Q: The target is a DUF402 domain-containing protein from Paenibacillus: MKTFTVISRLGEFQGYGTSEVVFFDRYDELSQKVIRHYILMHEGVKIMHEPFGWTNEWYVDLVDIKMNNDGEIKLTDLYIDIVVEGKGPTYRLIDLEEYADAVSQGLIDIKDMNKHLAQVQMFLENYLHRGKVFPPKQIEELCKVNIGGEDNCR

The starting design is a 65-residue minibinder: MSEKERERAYRKQLKILRKILKKLEENPGYSEEAKELFRRAARLNLKRKNFKKGERVIKRALKLV

Predicted structure:
Amino acid sequence: MKTFTVISRLGEFQGYGTSEVVFFDRYDELSQKVIRHYILMHEGVKIMHEPFGWTNEWYVDLVDIKMNNDGEIKLTDLYIDIVVEGKGPTYRLIDLEEYADAVSQGLIDIKDMNKHLAQVQMFLENYLHRGKVFPPKQIEELCKVNIGGEDNCR
Amino acid sequence: MSEKERERAYRKQLKILRKILKKLEENPGYSEEAKELFRRAARLNLKRKNFKKGERVIKRALKLV
């Protein structure tokens, strides 16, 4: 596994993985649990499992991903979320109005809107539509990886 | 929004969310609407995004708990 520096609005984290999938761990004060965040680098999403154990839902954030020459991964949230129930295929696509507002406010460049819409559609087609099982297999394997912390498998 | 402003907004909402969570855990008979509003607000707080929406969702949840 390679190491990365993940830079986001959540802060700066040590990431681990490959050029295709990177994870980082973050302590969440509300749930009092370490939550593993999984970044699918080509798909432009960040995925996590809900920490409370109430609904068995996966939270998928659409993100813009930029990697520089120093192995730093900068995540910019695109407001659009997908909430996946259990193993799928049932999901909710939410907060599209937040994305629209961000475009109107100039927080997201309108020239990038075609890319972001394609990004959402491709993720849904590749991972959820037509009876696909969630989470992706590479995420299932990464939940078992121990980096000197707590057990991160649900 | 500066990093310090984000941290302050996060902490303010976290404090309120802890109170709601405690109520929901002590009284599992609360409505599914209350639980859903909590989950929505907790998701926004966990992701540290859209604090104005989070505040609105928290206010709705508080009316139901």

Where do they meet?

A: The binder's first two helices cover a hydrophobic patch formed by the target's Leu30, Phe52 and Trp54, beside Glu29. The second helix continues across strands bearing the target's Met48 and Tyr59. Its end, the following loop and the third helix face the target's Arg9 and an acidic stretch including Asp61, Asp77, Asp81, Asp95 and Glu98. All structures and binding changes here are computed, not measured.

Q: What happens with the binder mutations Arg43 to Phe and Arg48 to Asp?

A: The pair is predicted to bind far worse than the start. In the second helix, Phe43 still touches the target's Tyr59 but trades Val83 for Asp81. In the loop, Asp48 keeps a backbone hydrogen bond to the target's Arg9 but leaves Leu10. Binder Lys49 also loses its salt bridge to Asp81. This step cannot separate the two mutations.

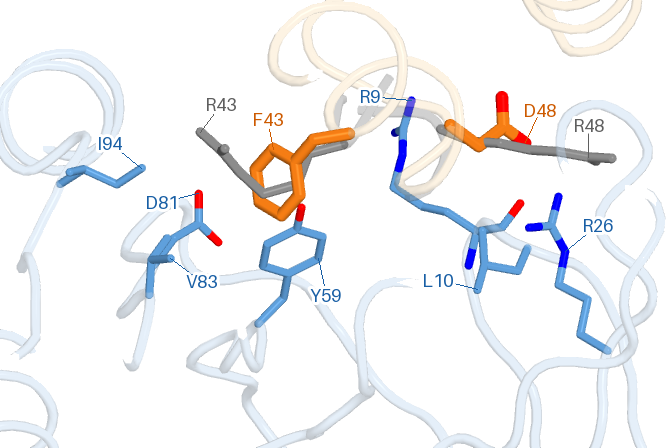
Arg43 to Phe and Arg48 to Asp, old side chains gray and new ones orange, with target residues including Arg9, Tyr59 and Asp81 in blue. These views use one predicted model apiece and draw its polar contacts as dashes; the description keeps to bonds found in a majority of the models.

Q: And Arg18 to Phe?

A: It is expected to hurt badly. Arg18, in the first helix, forms a salt bridge with the target's Glu29, which an aromatic ring cannot do. The variant cannot be placed reliably, however, so the cause of so large a drop is uncertain.

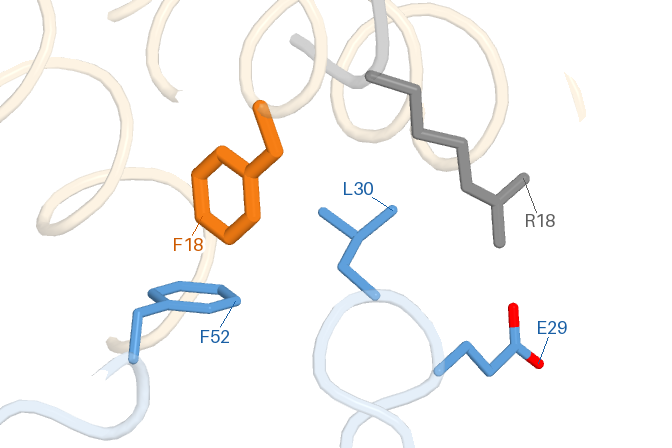
Arg18 to Phe beside the target's Glu29, Leu30 and Phe52.

Q: What about Arg39 to Lys with Lys49 to Tyr?

A: Predicted binding is about the same, so the start remains the running best. Lys39, in the second helix, stays against the target's Trp54, adding a hydrogen bond to Thr55 and a salt bridge to Glu57. Tyr49, in the loop, gives up bridges to the target's Asp77 and Asp81 and rests on Tyr79. Gains and losses may cancel.

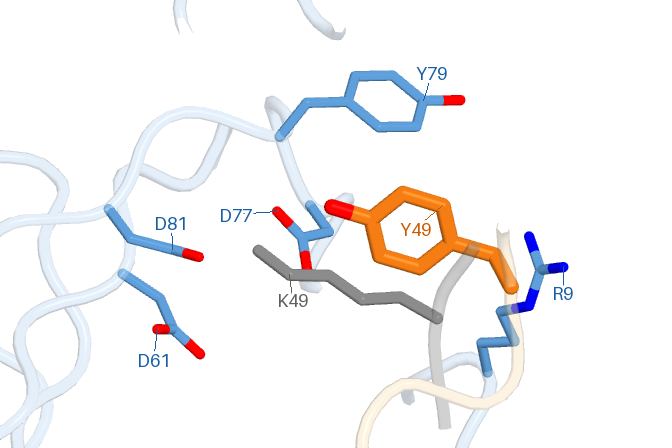
Lys49 to Tyr near the target's Arg9, Asp77, Tyr79 and Asp81.

Q: What does Arg48 to Asp do alone?

A: This variant is predicted to bind far worse. Arg48 touches the target's Leu10 and bonds through its backbone to Arg9, while the variant has no dependable placement. Nearby target aspartates may repel the new negative charge. Since this mutation is so costly alone, the earlier pair says little about Phe43.

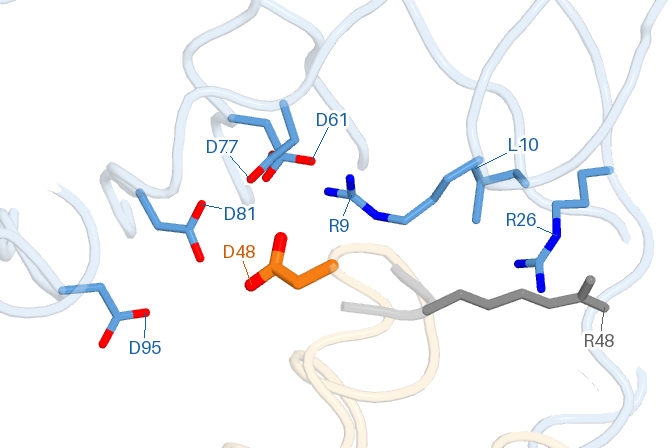
Arg48 to Asp, overlaid on the earlier design's pose, with the target's Arg9, Leu10, Asp77 and Asp81.

Q: How about Arg11 to Glu with Arg18 to Lys?

A: Together they are expected to hurt. Both first-helix arginines pair with the target's Glu29. Lys18 preserves its salt bridge, but Glu11 makes no lasting contact. Reversing a charge beside Glu29 is the likelier cause, though it is not isolated.

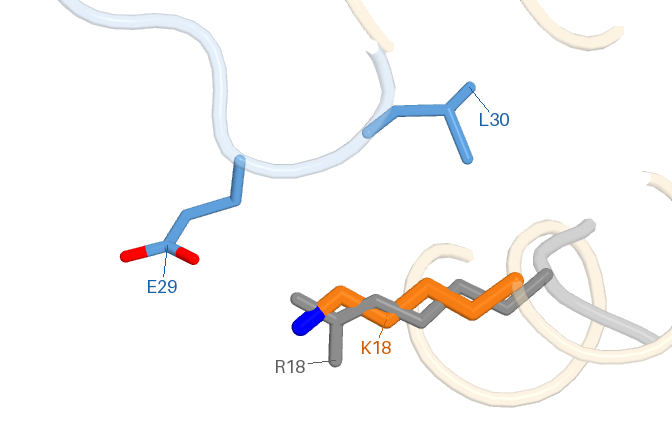
Arg18 to Lys with the target's Glu29 and Leu30.

Q: And Lys49 to Arg with Ala61 to Val?

A: This design is predicted to bind better and becomes the running best, carrying both mutations forward. Arg49 keeps the bridges to the target's Asp77 and Asp81, adds others to Asp95 and Glu98, and hydrogen-bonds to the backbone of Tyr79. Arginine's broad charged group plausibly spans this acidic cluster better than lysine's tip. Position 61, in the third helix, has no stable target contact before or after, but valine could contribute indirectly.

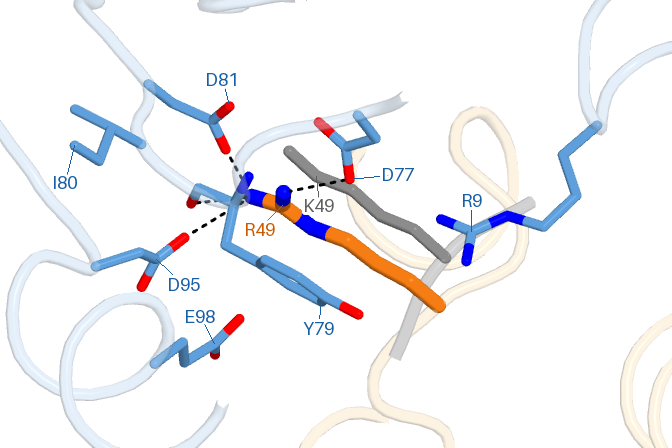
Lys49 to Arg among the target's Asp77, Tyr79, Asp81, Asp95 and Glu98.

Q: What follows from Arg43 to Met?

A: It is expected to help, and it joins the running best. Arg43 lies against the target's Tyr59 but close to the like-charged Arg92. Met43 keeps Tyr59 and also reaches the target's Met48 and Pro51. A flexible, uncharged side chain probably suits this nonpolar surface while removing the repulsion.

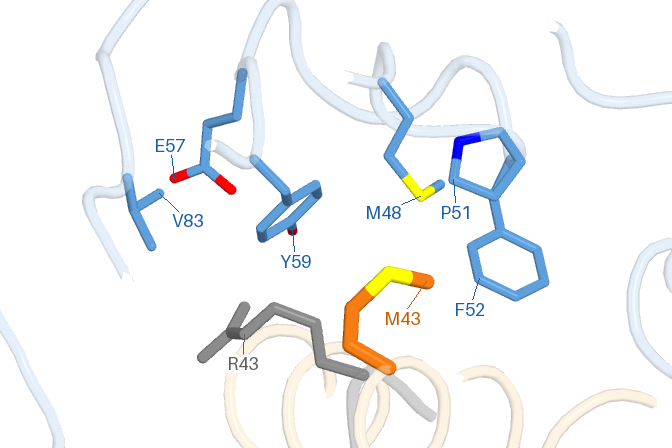
Arg43 to Met with the target's Met48, Pro51 and Tyr59.

Q: What about Pro28 to Gly with Lys47 to Phe?

A: The result is predicted to bind worse than the running best. Loop position 28 has no settled target contact either way. At the end of the second helix, Lys47 forms salt bridges with the target's Asp61 and Asp81. Phe47 retains the backbone bond to Arg9 and leans on Met48 and Asp61, but cannot pair with either charge.

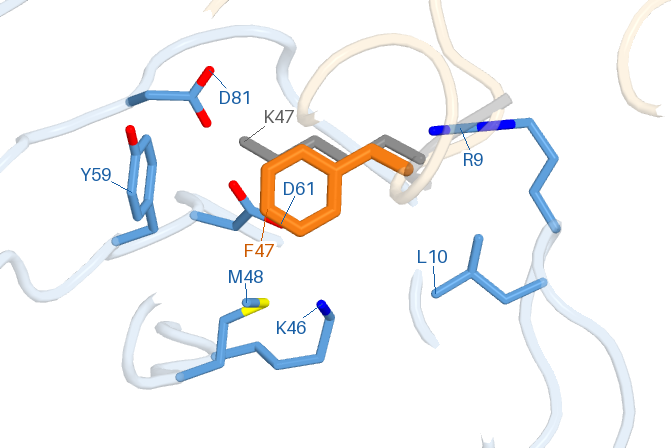
Lys47 to Phe near the target's Arg9, Met48, Asp61 and Asp81.

Q: And Lys47 to Phe by itself?

A: That is also expected to hurt. The ring touches only the target's Met48, losing both bridges and the bond to Arg9. Binder Arg49 picks up a bridge to Asp61, apparently without making up the difference. Position 47 seems to need charge more than nonpolar bulk.

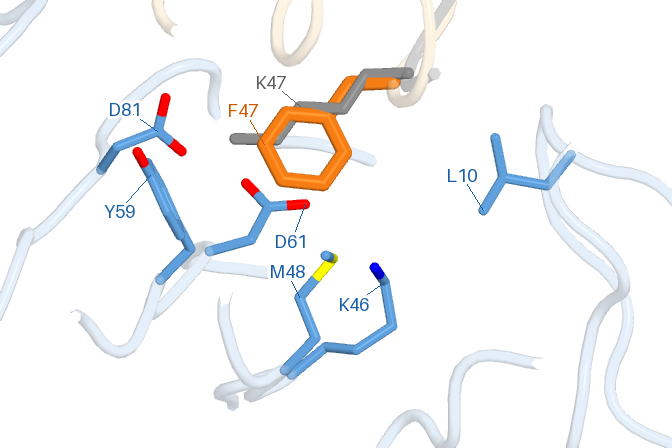
Lys47 to Phe beside the target's Met48, Tyr59, Asp61 and Asp81.

Q: What does Leu46 to Gly do?

A: The variant is predicted to bind worse. Leu46, in the second helix, nestles against the target's Arg26, Asp28 and Met48, with a backbone hydrogen bond to Arg26. Glycine only grazes Leu10 and Arg26. Removing the side chain probably leaves a gap and may loosen the helix.

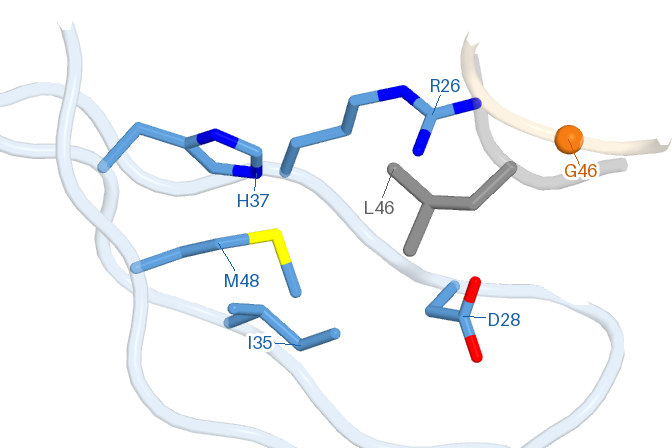
Leu46 to Gly with the target's Arg26, Asp28 and Met48.

Q: How does Arg40 to Leu fare?

A: It is expected to hurt. Arg40 reaches from the second helix to form a salt bridge with the target's Asp95, whereas leucine finds no consistent partner. The lost charge pairing is a likely cause, although binder Met43 also slips off the target's Pro51.

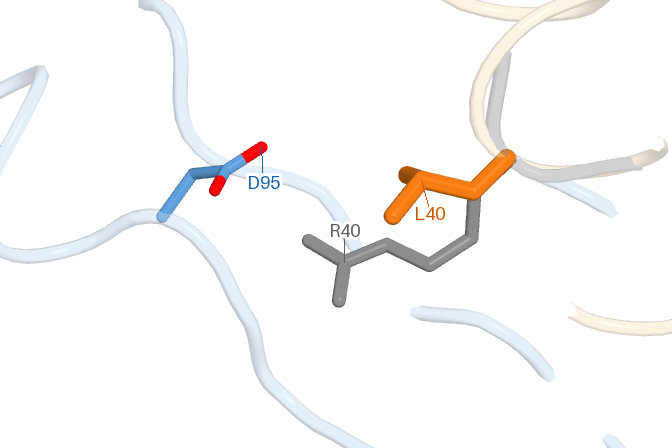
Arg40 to Leu with the target's Asp95.

Q: And Arg18 to Gln with Lys47 to Phe?

A: This combination is predicted to bind worse. Gln18 merely brushes the target's Glu29 and Leu30, with no salt bridge, and Phe47 again exchanges its predecessor's acidic partners for Met48. Phe47 is unfavorable alone, so glutamine's share is unclear.

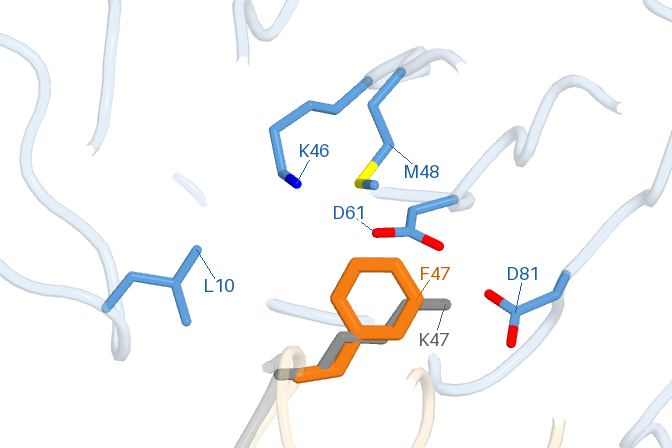
Lys47 to Phe among the target's Leu10, Met48, Asp61 and Asp81.

Q: What about Leu46 to Phe?

A: It is expected to hurt a great deal. The ring keeps leucine's packing partners and adds the target's His37, but the backbone bond to Arg26 disappears, as does the one from binder Lys47 to the target's Arg9. The extra bulk may shift the end of the helix. Taken with glycine, this suggests a site sized for leucine.

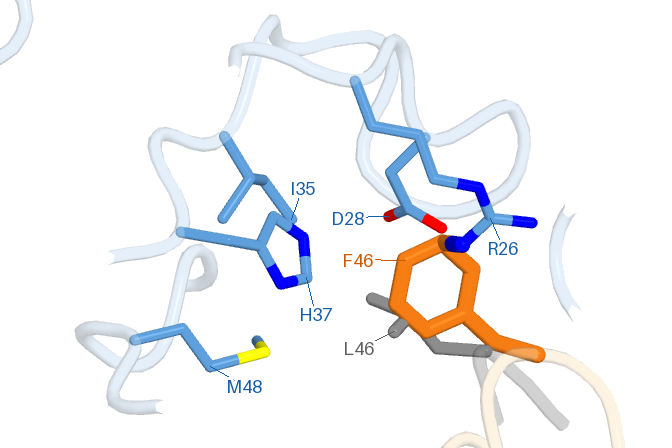
Leu46 to Phe with the target's Arg26, Asp28, His37 and Met48.

Q: What happens with Arg48 to Leu and Lys53 to Asn?

A: The design is predicted to bind far worse. It loses the loop arginine beside the target's Arg9 and Leu10, and the third-helix lysine that pairs with the target's Asp95, Glu97 and Glu98. Less positive charge near the acidic stretch could be responsible, but the modelled complex is too uncertain to show new contacts.

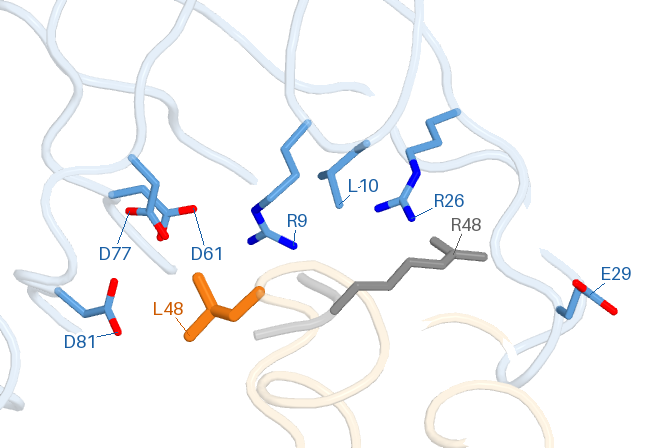
Arg48 to Leu, overlaid on the earlier design's pose, with the target's Arg9, Leu10 and Arg26.

Q: And Arg18 to Lys with Arg48 to Phe?

A: These are expected to hurt. Lys18 still pairs with the target's Glu29, and Phe48 keeps the contacts with Arg9 and Leu10, so the local picture does not explain it. Farther off, binder Leu21 leaves the target's Phe52, and binder Arg39 loses a bridge to Glu57.

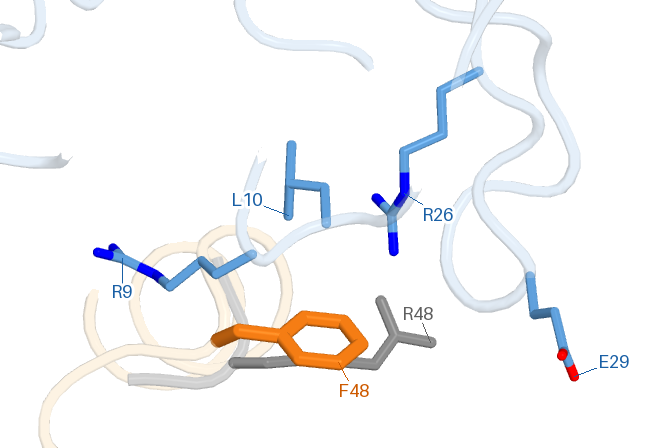
Arg48 to Phe near the target's Arg9, Leu10 and Arg26.

Q: What does Leu21 to Lys do?

A: Predicted binding is essentially unchanged, and the running best keeps leucine. Leu21, in the first helix, rests on the target's Phe52 and Trp54, while lysine lies against Leu30 and Phe52. Its long hydrocarbon stem may stand in for leucine.

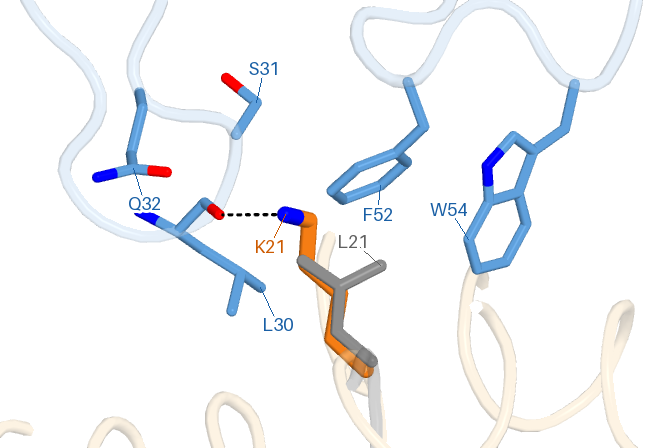
Leu21 to Lys with the target's Leu30, Phe52 and Trp54.

Q: Which design is best overall?

A: The one carrying Arg43 to Met, Lys49 to Arg and Ala61 to Val, which is predicted to bind better than the start and has a confidently modelled interface: MSEKERERAYRKQLKILRKILKKLEENPGYSEEAKELFRRAAMLNLKRRNFKKGERVIKRVLKLV

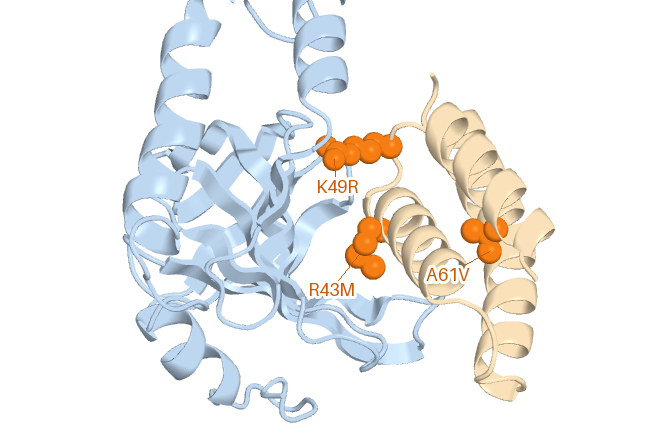
The whole final complex, target pale blue and binder pale orange, with side chains that differ from the start as orange spheres.

Q: What does this target want from a binder?

A: The predictions favor positive side chains facing its acidic stretch: binder Lys47 at Asp61 and Asp81, Arg40 at Asp95 and, on evidence from paired mutations only, Arg49 and Lys53. They also favor keeping the binder's Arg48 beside the target's Arg9, and its Arg11 and Arg18 at Glu29.

Around the target's Met48, they favor medium-sized nonpolar side chains, namely binder Met43 and Leu46. Binder Phe38 and the first-helix leucines cover the target's Leu30, Phe52 and Trp54, with lysine tolerated at position 21. The predictions argue against aspartate at binder position 48, phenylalanine at 18, 46 or 47, glycine at 46 and leucine at 40.